An arginine projects from a helix of the DNA translocase FtsK from Bacillota, at the heart of the site considered here. A phenylalanine and a tryptophan follow it on the helix, and an exposed strand runs nearby. The binder is a nanobody.

Target sequence: MFIFFKRRFWNSGILDETFKSFCIGANVESAVVGTSITKYEIKLATGTKVSRVVNLSDDLALALAAKDTRIEAPIPGKSLVGVDIPNA

Starting nanobody: EVQLVESGGGLVQPGGSLRLSCTTSTSISMLDEIGWYRQAPGKQRELVASIINGYIKVYADSMKGRFTISRDNARNTVFLEMNNLTTEDTAVYYCNAYLRVSPHREPDYWGQGTQVTVSS

Modelled complex:
């Protein structure tokens, strides 16, 4: 059972693999860890539409095994898309 | 085995700055994650900042904007720049590295820590 070893490393890898499998030019650039959620900040390649990432919300929740995944596009003040994943 | 050596701690006044260094026995690009945790007296160890896969920067929300993590791959060193320090930043700061060894073992490696004390 290695699911409890889910570190930010694993979540960032799952996000990047999901973007790749749907042929979306996006990758994790950074993360901000809060008390209850961690926000992964996603950089989009030139020409990648934000709607393509937003439309993956169910697929991302499934891949992360997380029911409360939320997408913020764009993050206010940044040219990045946010994916909020509960800590625990 | 990964060996981690911290340096750069010390006594600083509120509003001051410090730069911590962590030198590794292996290339930083080979580590899955490397960064900084801290533990204040009577509190649990908490993430400060880290780097995933050599480039993804992670910050605790409460430290974002004041703390900057960076690296020098040629020197196998990760830095933590801490600015605008307050007494709440007083803690032992630990370098931590994560390296997946096998599908069944994912050990953390820890330095011995360096004390940061913010006091007037």

All structures here are computed, and every verdict on binding derives from those models rather than from measurement. Numbering is sequential along each chain and follows no antibody scheme.

Initially, target R8 forms a salt bridge with the nanobody's E33 and a hydrogen bond with its Y37, and rests against its L47 and I52. All three CDR loops meet target F9, while the nanobody's K57, Y59 and D61 pair their backbone with the target strand at A31 and V33. Below, residues belong to the nanobody unless marked as the target's. Each variant is made from, and compared with, the baseline, meaning the best design so far.

## Variant 1: positions 33 and 104

E to A at position 33 removes the salt bridge partner of target R8, and H to D at position 104 alters a CDR3 residue with no stable contact. Predicted affinity falls. Neither new residue holds on to the target, and Y37 and I52 also lose target R8, although E106 and W110 gain contacts with target K6 and F2, respectively. E33 probably holds the arginine in place for its neighbours, but this pair does not isolate its role.

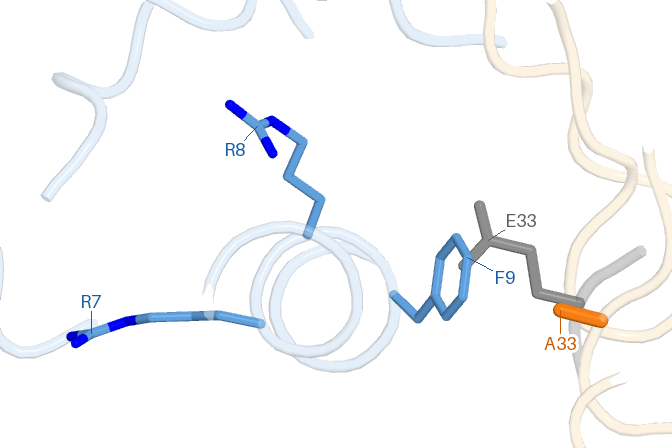
E to A at position 33 beside target R7, R8 and F9, with the old side chain gray, the new one orange and target residues blue. Only one of the repeated predictions is pictured each time, with dashes for its possible hydrogen bonds; some don't hold up in repeat predictions, and the text doesn't count them.

## Variant 2: positions 33 and 100

E to F at position 33 replaces the same acid, while R to L at position 100 replaces the CDR3 side chain lying against target W10. The predicted effect is strongly negative. No reliable binding arrangement emerges, so contacts cannot apportion the blame, though losing the charge opposite target R8 plausibly contributes.

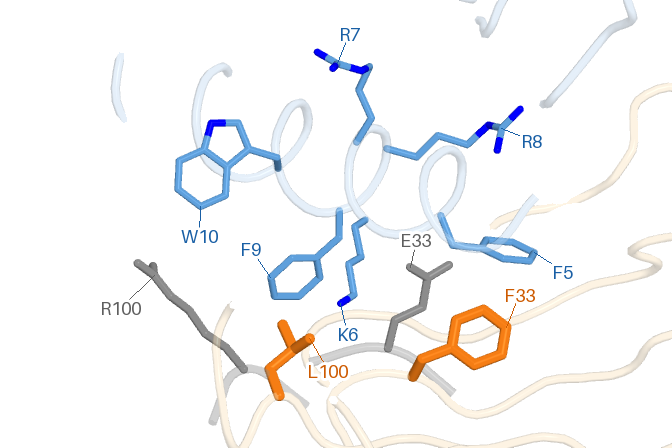
E to F at position 33 and R to L at position 100, with target residues F5 through W10.

## Variant 3: positions 58 and 59

In CDR2, V to R at position 58 accompanies Y to V at position 59. V58 sits against target A31, and the Y59 backbone bonds to target A31 and V33. The pair is predicted to impair binding severely, and the nanobody's placement becomes uncertain. A long, charged side chain near target R8 may disrupt the strand pairing, though either mutation could be responsible.

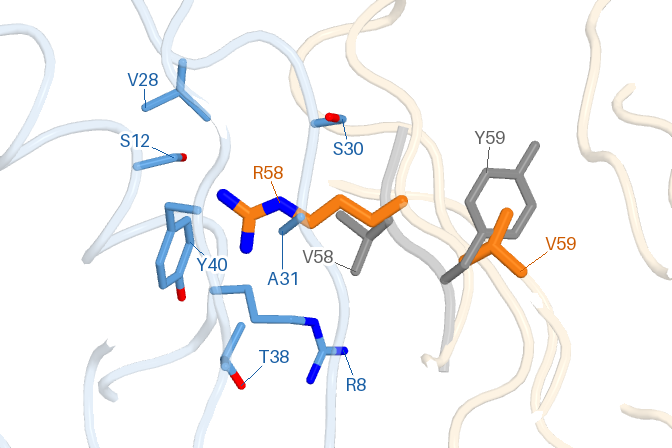
V to R at position 58 and Y to V at position 59, laid onto the earlier design's pose near target R8, S30 and A31.

## Variant 4: position 56

I to V at position 56 trims one carbon from a CDR2 residue touching target V28 and S30. Predicted affinity rises, and this variant becomes the baseline. Valine touches the same residues, so the contacts do not explain the gain; the smaller branched side chain may simply fit the strand more comfortably.

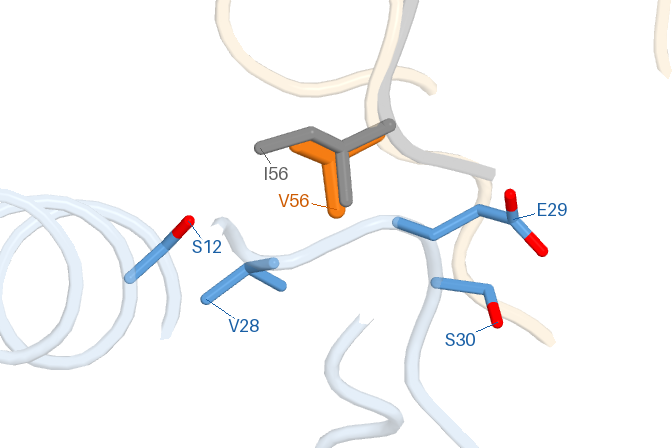
I to V at position 56, near target V28, E29 and S30.

## Variant 5: position 100

R to M at position 100 puts a flexible, uncharged chain where arginine meets target W10. This is expected to hurt binding. Methionine only grazes the tryptophan, and L47 loses target R8. Arginine's flat, positive tip can stack on an aromatic ring, an interaction methionine probably fails to replace.

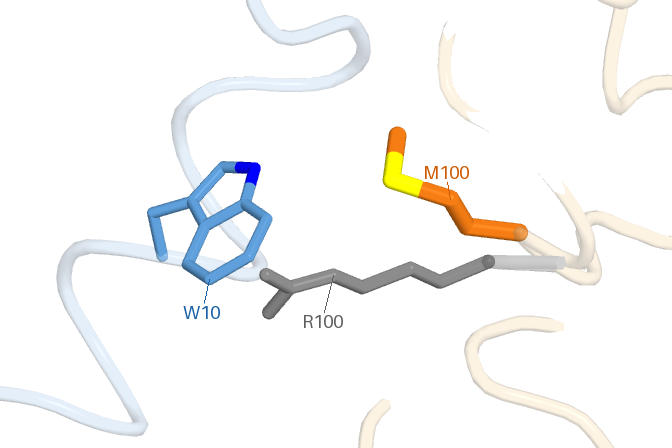
R to M at position 100, beside target W10.

## Variant 6: position 58

V to S at position 58 makes the residue against target A31 small and polar. Predicted affinity falls sharply. Serine makes only glancing contact with target R8, A31 and V33, while N53 picks up target F9. Valine likely supplies both a nonpolar filling and a preference for strand geometry that serine lacks.

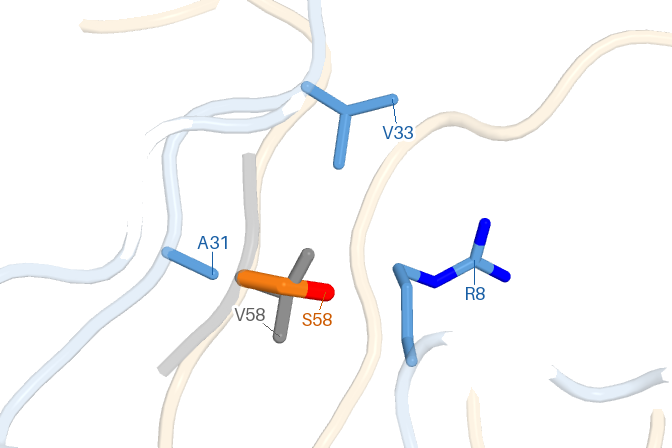
V to S at position 58, among target R8, A31 and V33.

## Variant 7: positions 32 and 55

D to L at position 32 changes a CDR1 contact with target F9, and Y to W at position 55 enlarges a CDR2 residue that skims target D16, N27, V28 and E29. Together they have a negative predicted effect. L32 retains target F9, and W55 merely brushes target V28 and E29. E33 gains a salt bridge with target K6, but R100 leaves target W10. The added hydrophobic bulk seems to find little new surface to cover.

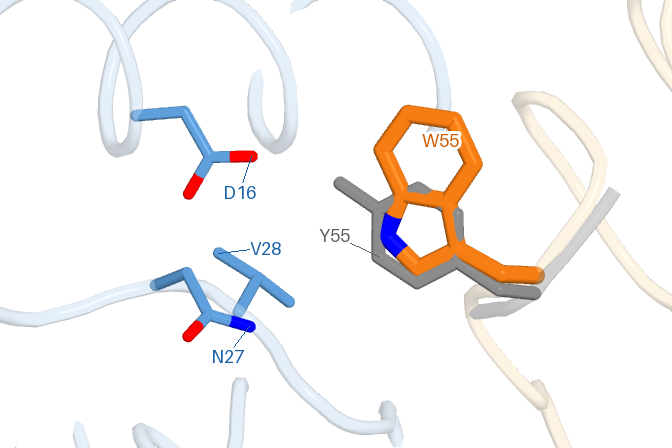
Y to W at position 55, near target D16, N27 and V28.

## Variant 8: positions 56 and 98

V to I at position 56 restores the original residue against target V28 and S30, while Y to K at position 98 removes a CDR3 ring contacting target F5, K6 and F9. Predicted affinity is about unchanged, and the baseline stays. I56 keeps the same partners, and K98 lies near the like charge of target R8. N53 gains target F9, whereas L47, K64 and R100 lose target R8, E41 and W10, respectively. The contacts do not explain why these losses cost so little.

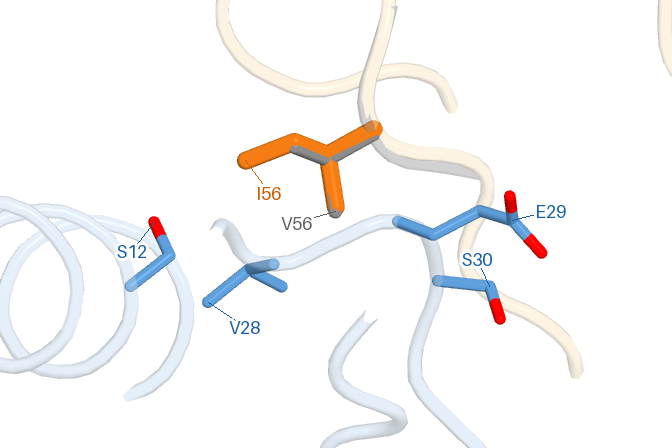
V to I at position 56, near target V28, E29 and S30.

## Variant 9: position 98

Y to K at position 98 now comes alone, again removing the ring from target F5, K6 and F9. The predicted effect is neutral, so Y98 stays. Lysine lies against target F5 and V101 reaches target F9, perhaps compensating as L47 and R100 lose target R8 and W10. The resemblance to variant 8 suggests that the advantage of V56 depends on its surroundings.

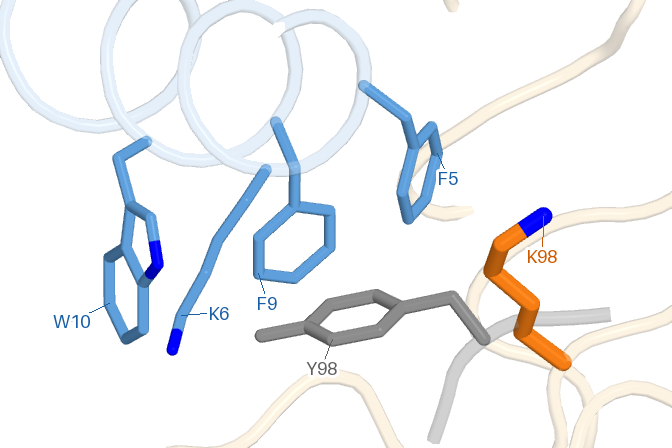
Y to K at position 98, with target F5, K6, F9 and W10.

## Variant 10: position 106

E to Y at position 106 replaces a CDR3 glutamate that lies along target K6 and forms a salt bridge with it. Predicted affinity holds level, and the mutation is not kept. Tyrosine settles against target W10 instead, apparently trading a charge pair for an aromatic contact of similar worth.

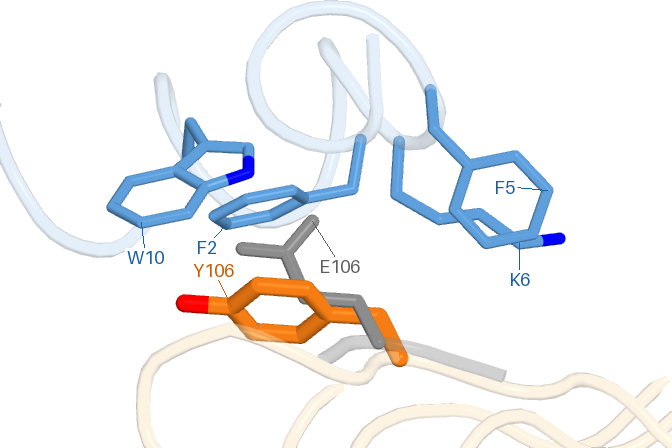
E to Y at position 106, with target F2, F5, K6 and W10.

## Variant 11: position 56

V to M at position 56 lengthens the side chain facing target V28 and S30. The mutation is expected to hurt binding badly. The complex cannot be modelled with confidence, but the results for valine, isoleucine and methionine suggest that this spot suits a compact residue branched near the backbone.

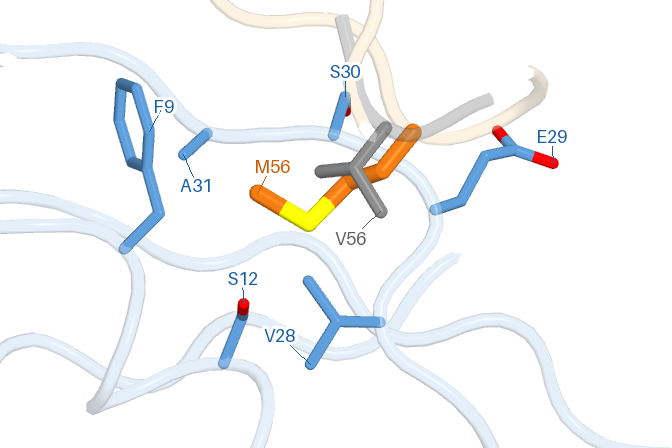
V to M at position 56, near target S12, V28 and S30.

## Variant 12: position 55

Y to I at position 55 removes the ring that lightly touches target D16, N27, V28 and E29. It is expected neither to help nor to hurt, leaving the baseline in place. Isoleucine just reaches target E29, and K64 loses both its salt bridge with target E41 and its proximity to the like charge of target K78. The tyrosine ring appears to contribute little.

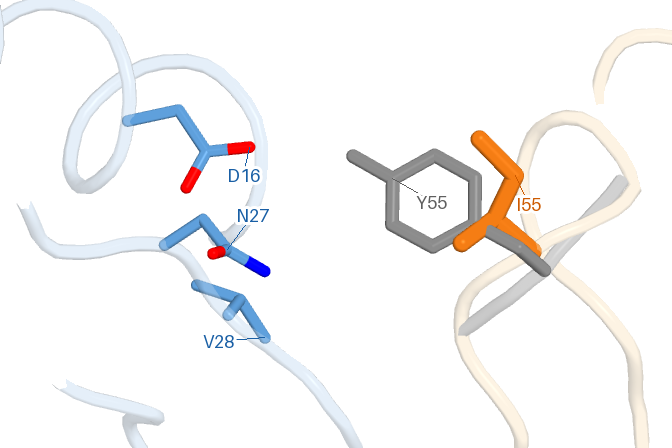
Y to I at position 55, near target D16, N27 and V28.

## Variant 13: position 100

R to F at position 100 substitutes an aromatic ring for the arginine against target W10. A steep fall in predicted affinity follows. Phenylalanine contacts target F9 and W10, and N53 gains a hydrogen bond to target S12, yet L47 and I52 both lose target R8. The ring may shift the nanobody on the helix, gaining local contact at the expense of the central arginine.

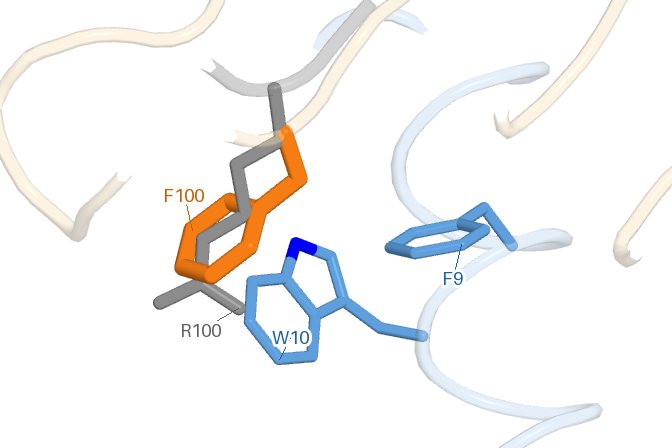
R to F at position 100, beside target F9 and W10.

## Variant 14: position 32

D to W at position 32 greatly enlarges a side chain adjoining target F9. This is predicted to impair binding. Tryptophan keeps that contact and N53 joins it, but Y98 loses target F9, and Y37 and L47 lose target R8. The large ring probably crowds a region that several loops share.

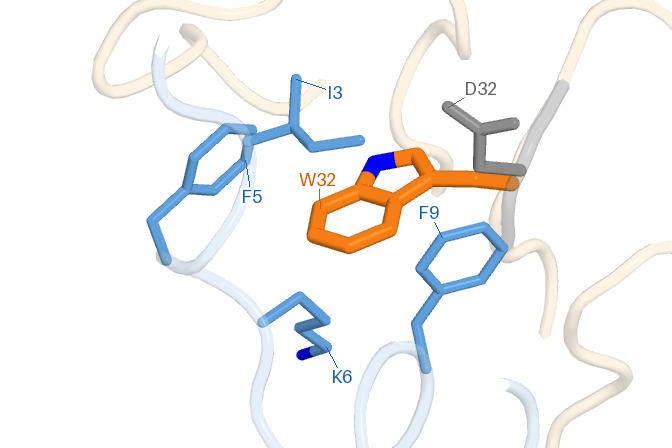
D to W at position 32, with target I3, F5, K6 and F9.

## Variant 15: position 58

V to F at position 58 keeps the residue against target A31 nonpolar but adds bulk. The predicted effect is heavily negative, and no dependable model of the complex results. Taken with the serine result, this suggests a snug space where size matters as well as hydrophobicity.

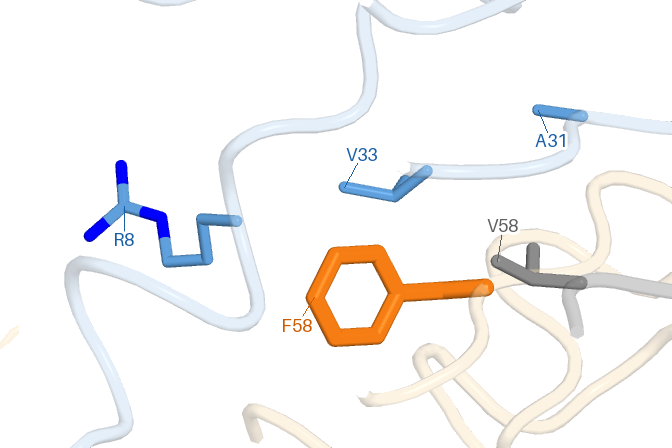
V to F at position 58, among target R8, A31 and V33.

## Variant 16: positions 32 and 55

D to N at position 32 neutralizes the residue against target F9, and Y to R at position 55 places a positive charge where tyrosine skims target D16, N27, V28 and E29. The pair is predicted to improve binding, and both mutations enter the baseline. N32 still meets target F9, while R55 forms a salt bridge with target D16 and a hydrogen bond to the backbone of target V28. These polar links offer a plausible explanation, although neither mutation is tested alone.

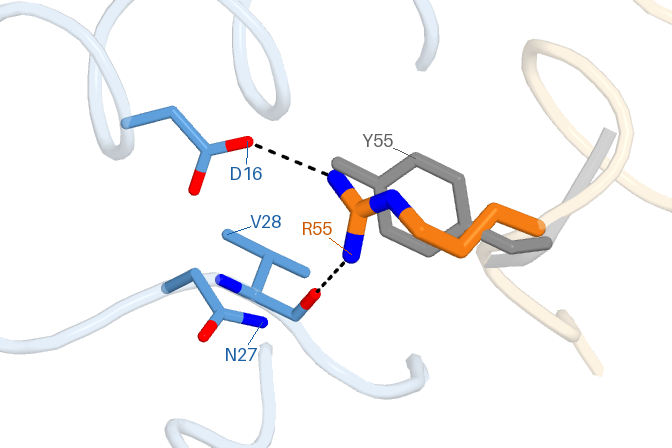
Y to R at position 55, near target D16, N27 and V28.

## Variant 17: position 104

H to D at position 104 changes a residue with no lasting target contact. Predicted affinity scarcely moves, so H104 remains. Aspartate touches target I3, Y37 bonds to target K6, and I52 and E106 reach target S12 and F5, showing that extra contacts need not bring a predicted gain. The result also points to the loss of E33 as the likelier problem in variant 1, though the baseline differs.

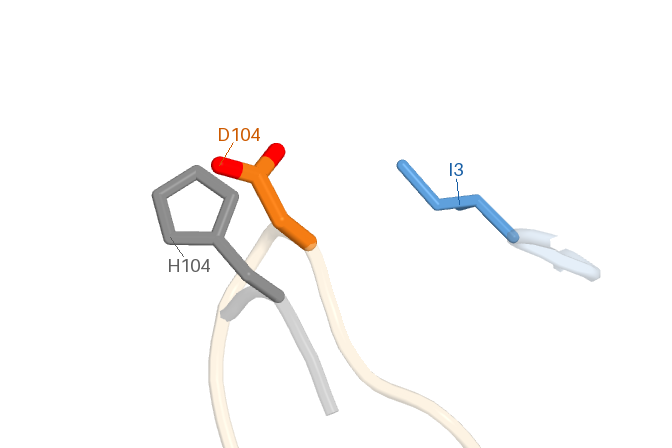
H to D at position 104, beside target I3.

## What the predictions favor

The best design is variant 16, carrying D to N at position 32, Y to R at position 55 and I to V at position 56. Its predicted binding is far better than that of the starting nanobody, although the modelled interface is only moderately certain.

Final nanobody: EVQLVESGGGLVQPGGSLRLSCTTSTSISMLNEIGWYRQAPGKQRELVASIINGRVKVYADSMKGRFTISRDNARNTVFLEMNNLTTEDTAVYYCNAYLRVSPHREPDYWGQGTQVTVSS

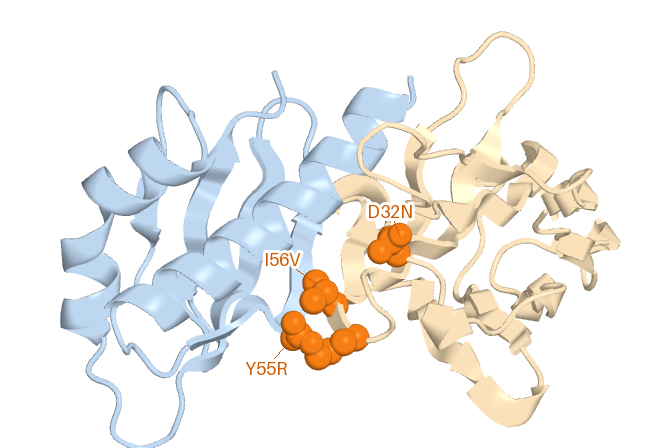
The whole final complex, with the target pale blue, the nanobody pale orange and the side chains that differ from the start as orange spheres.

At the target helix, the predictions favor an acid at position 33 to pair with target R8, supported by Y37, L47 and I52. They prefer arginine at position 100 against target W10, and a small polar residue at position 32 beside target F9. Positions 98, 104 and 106 tolerate the substitutions tried.

Along the target strand, the favored design pairs its backbone through positions 57, 59 and 61, with compact valines at 56 and 58. Arginine at position 55, favored together with N32, adds a charge partner for target D16.

The changes to avoid, according to these predictions, are a long side chain at 56, a small polar or bulky one at 58, a large ring at 32, and hydrophobic replacements at 33 or 100. Overall, they favor matched charges and closely fitting side chains over added hydrophobic bulk.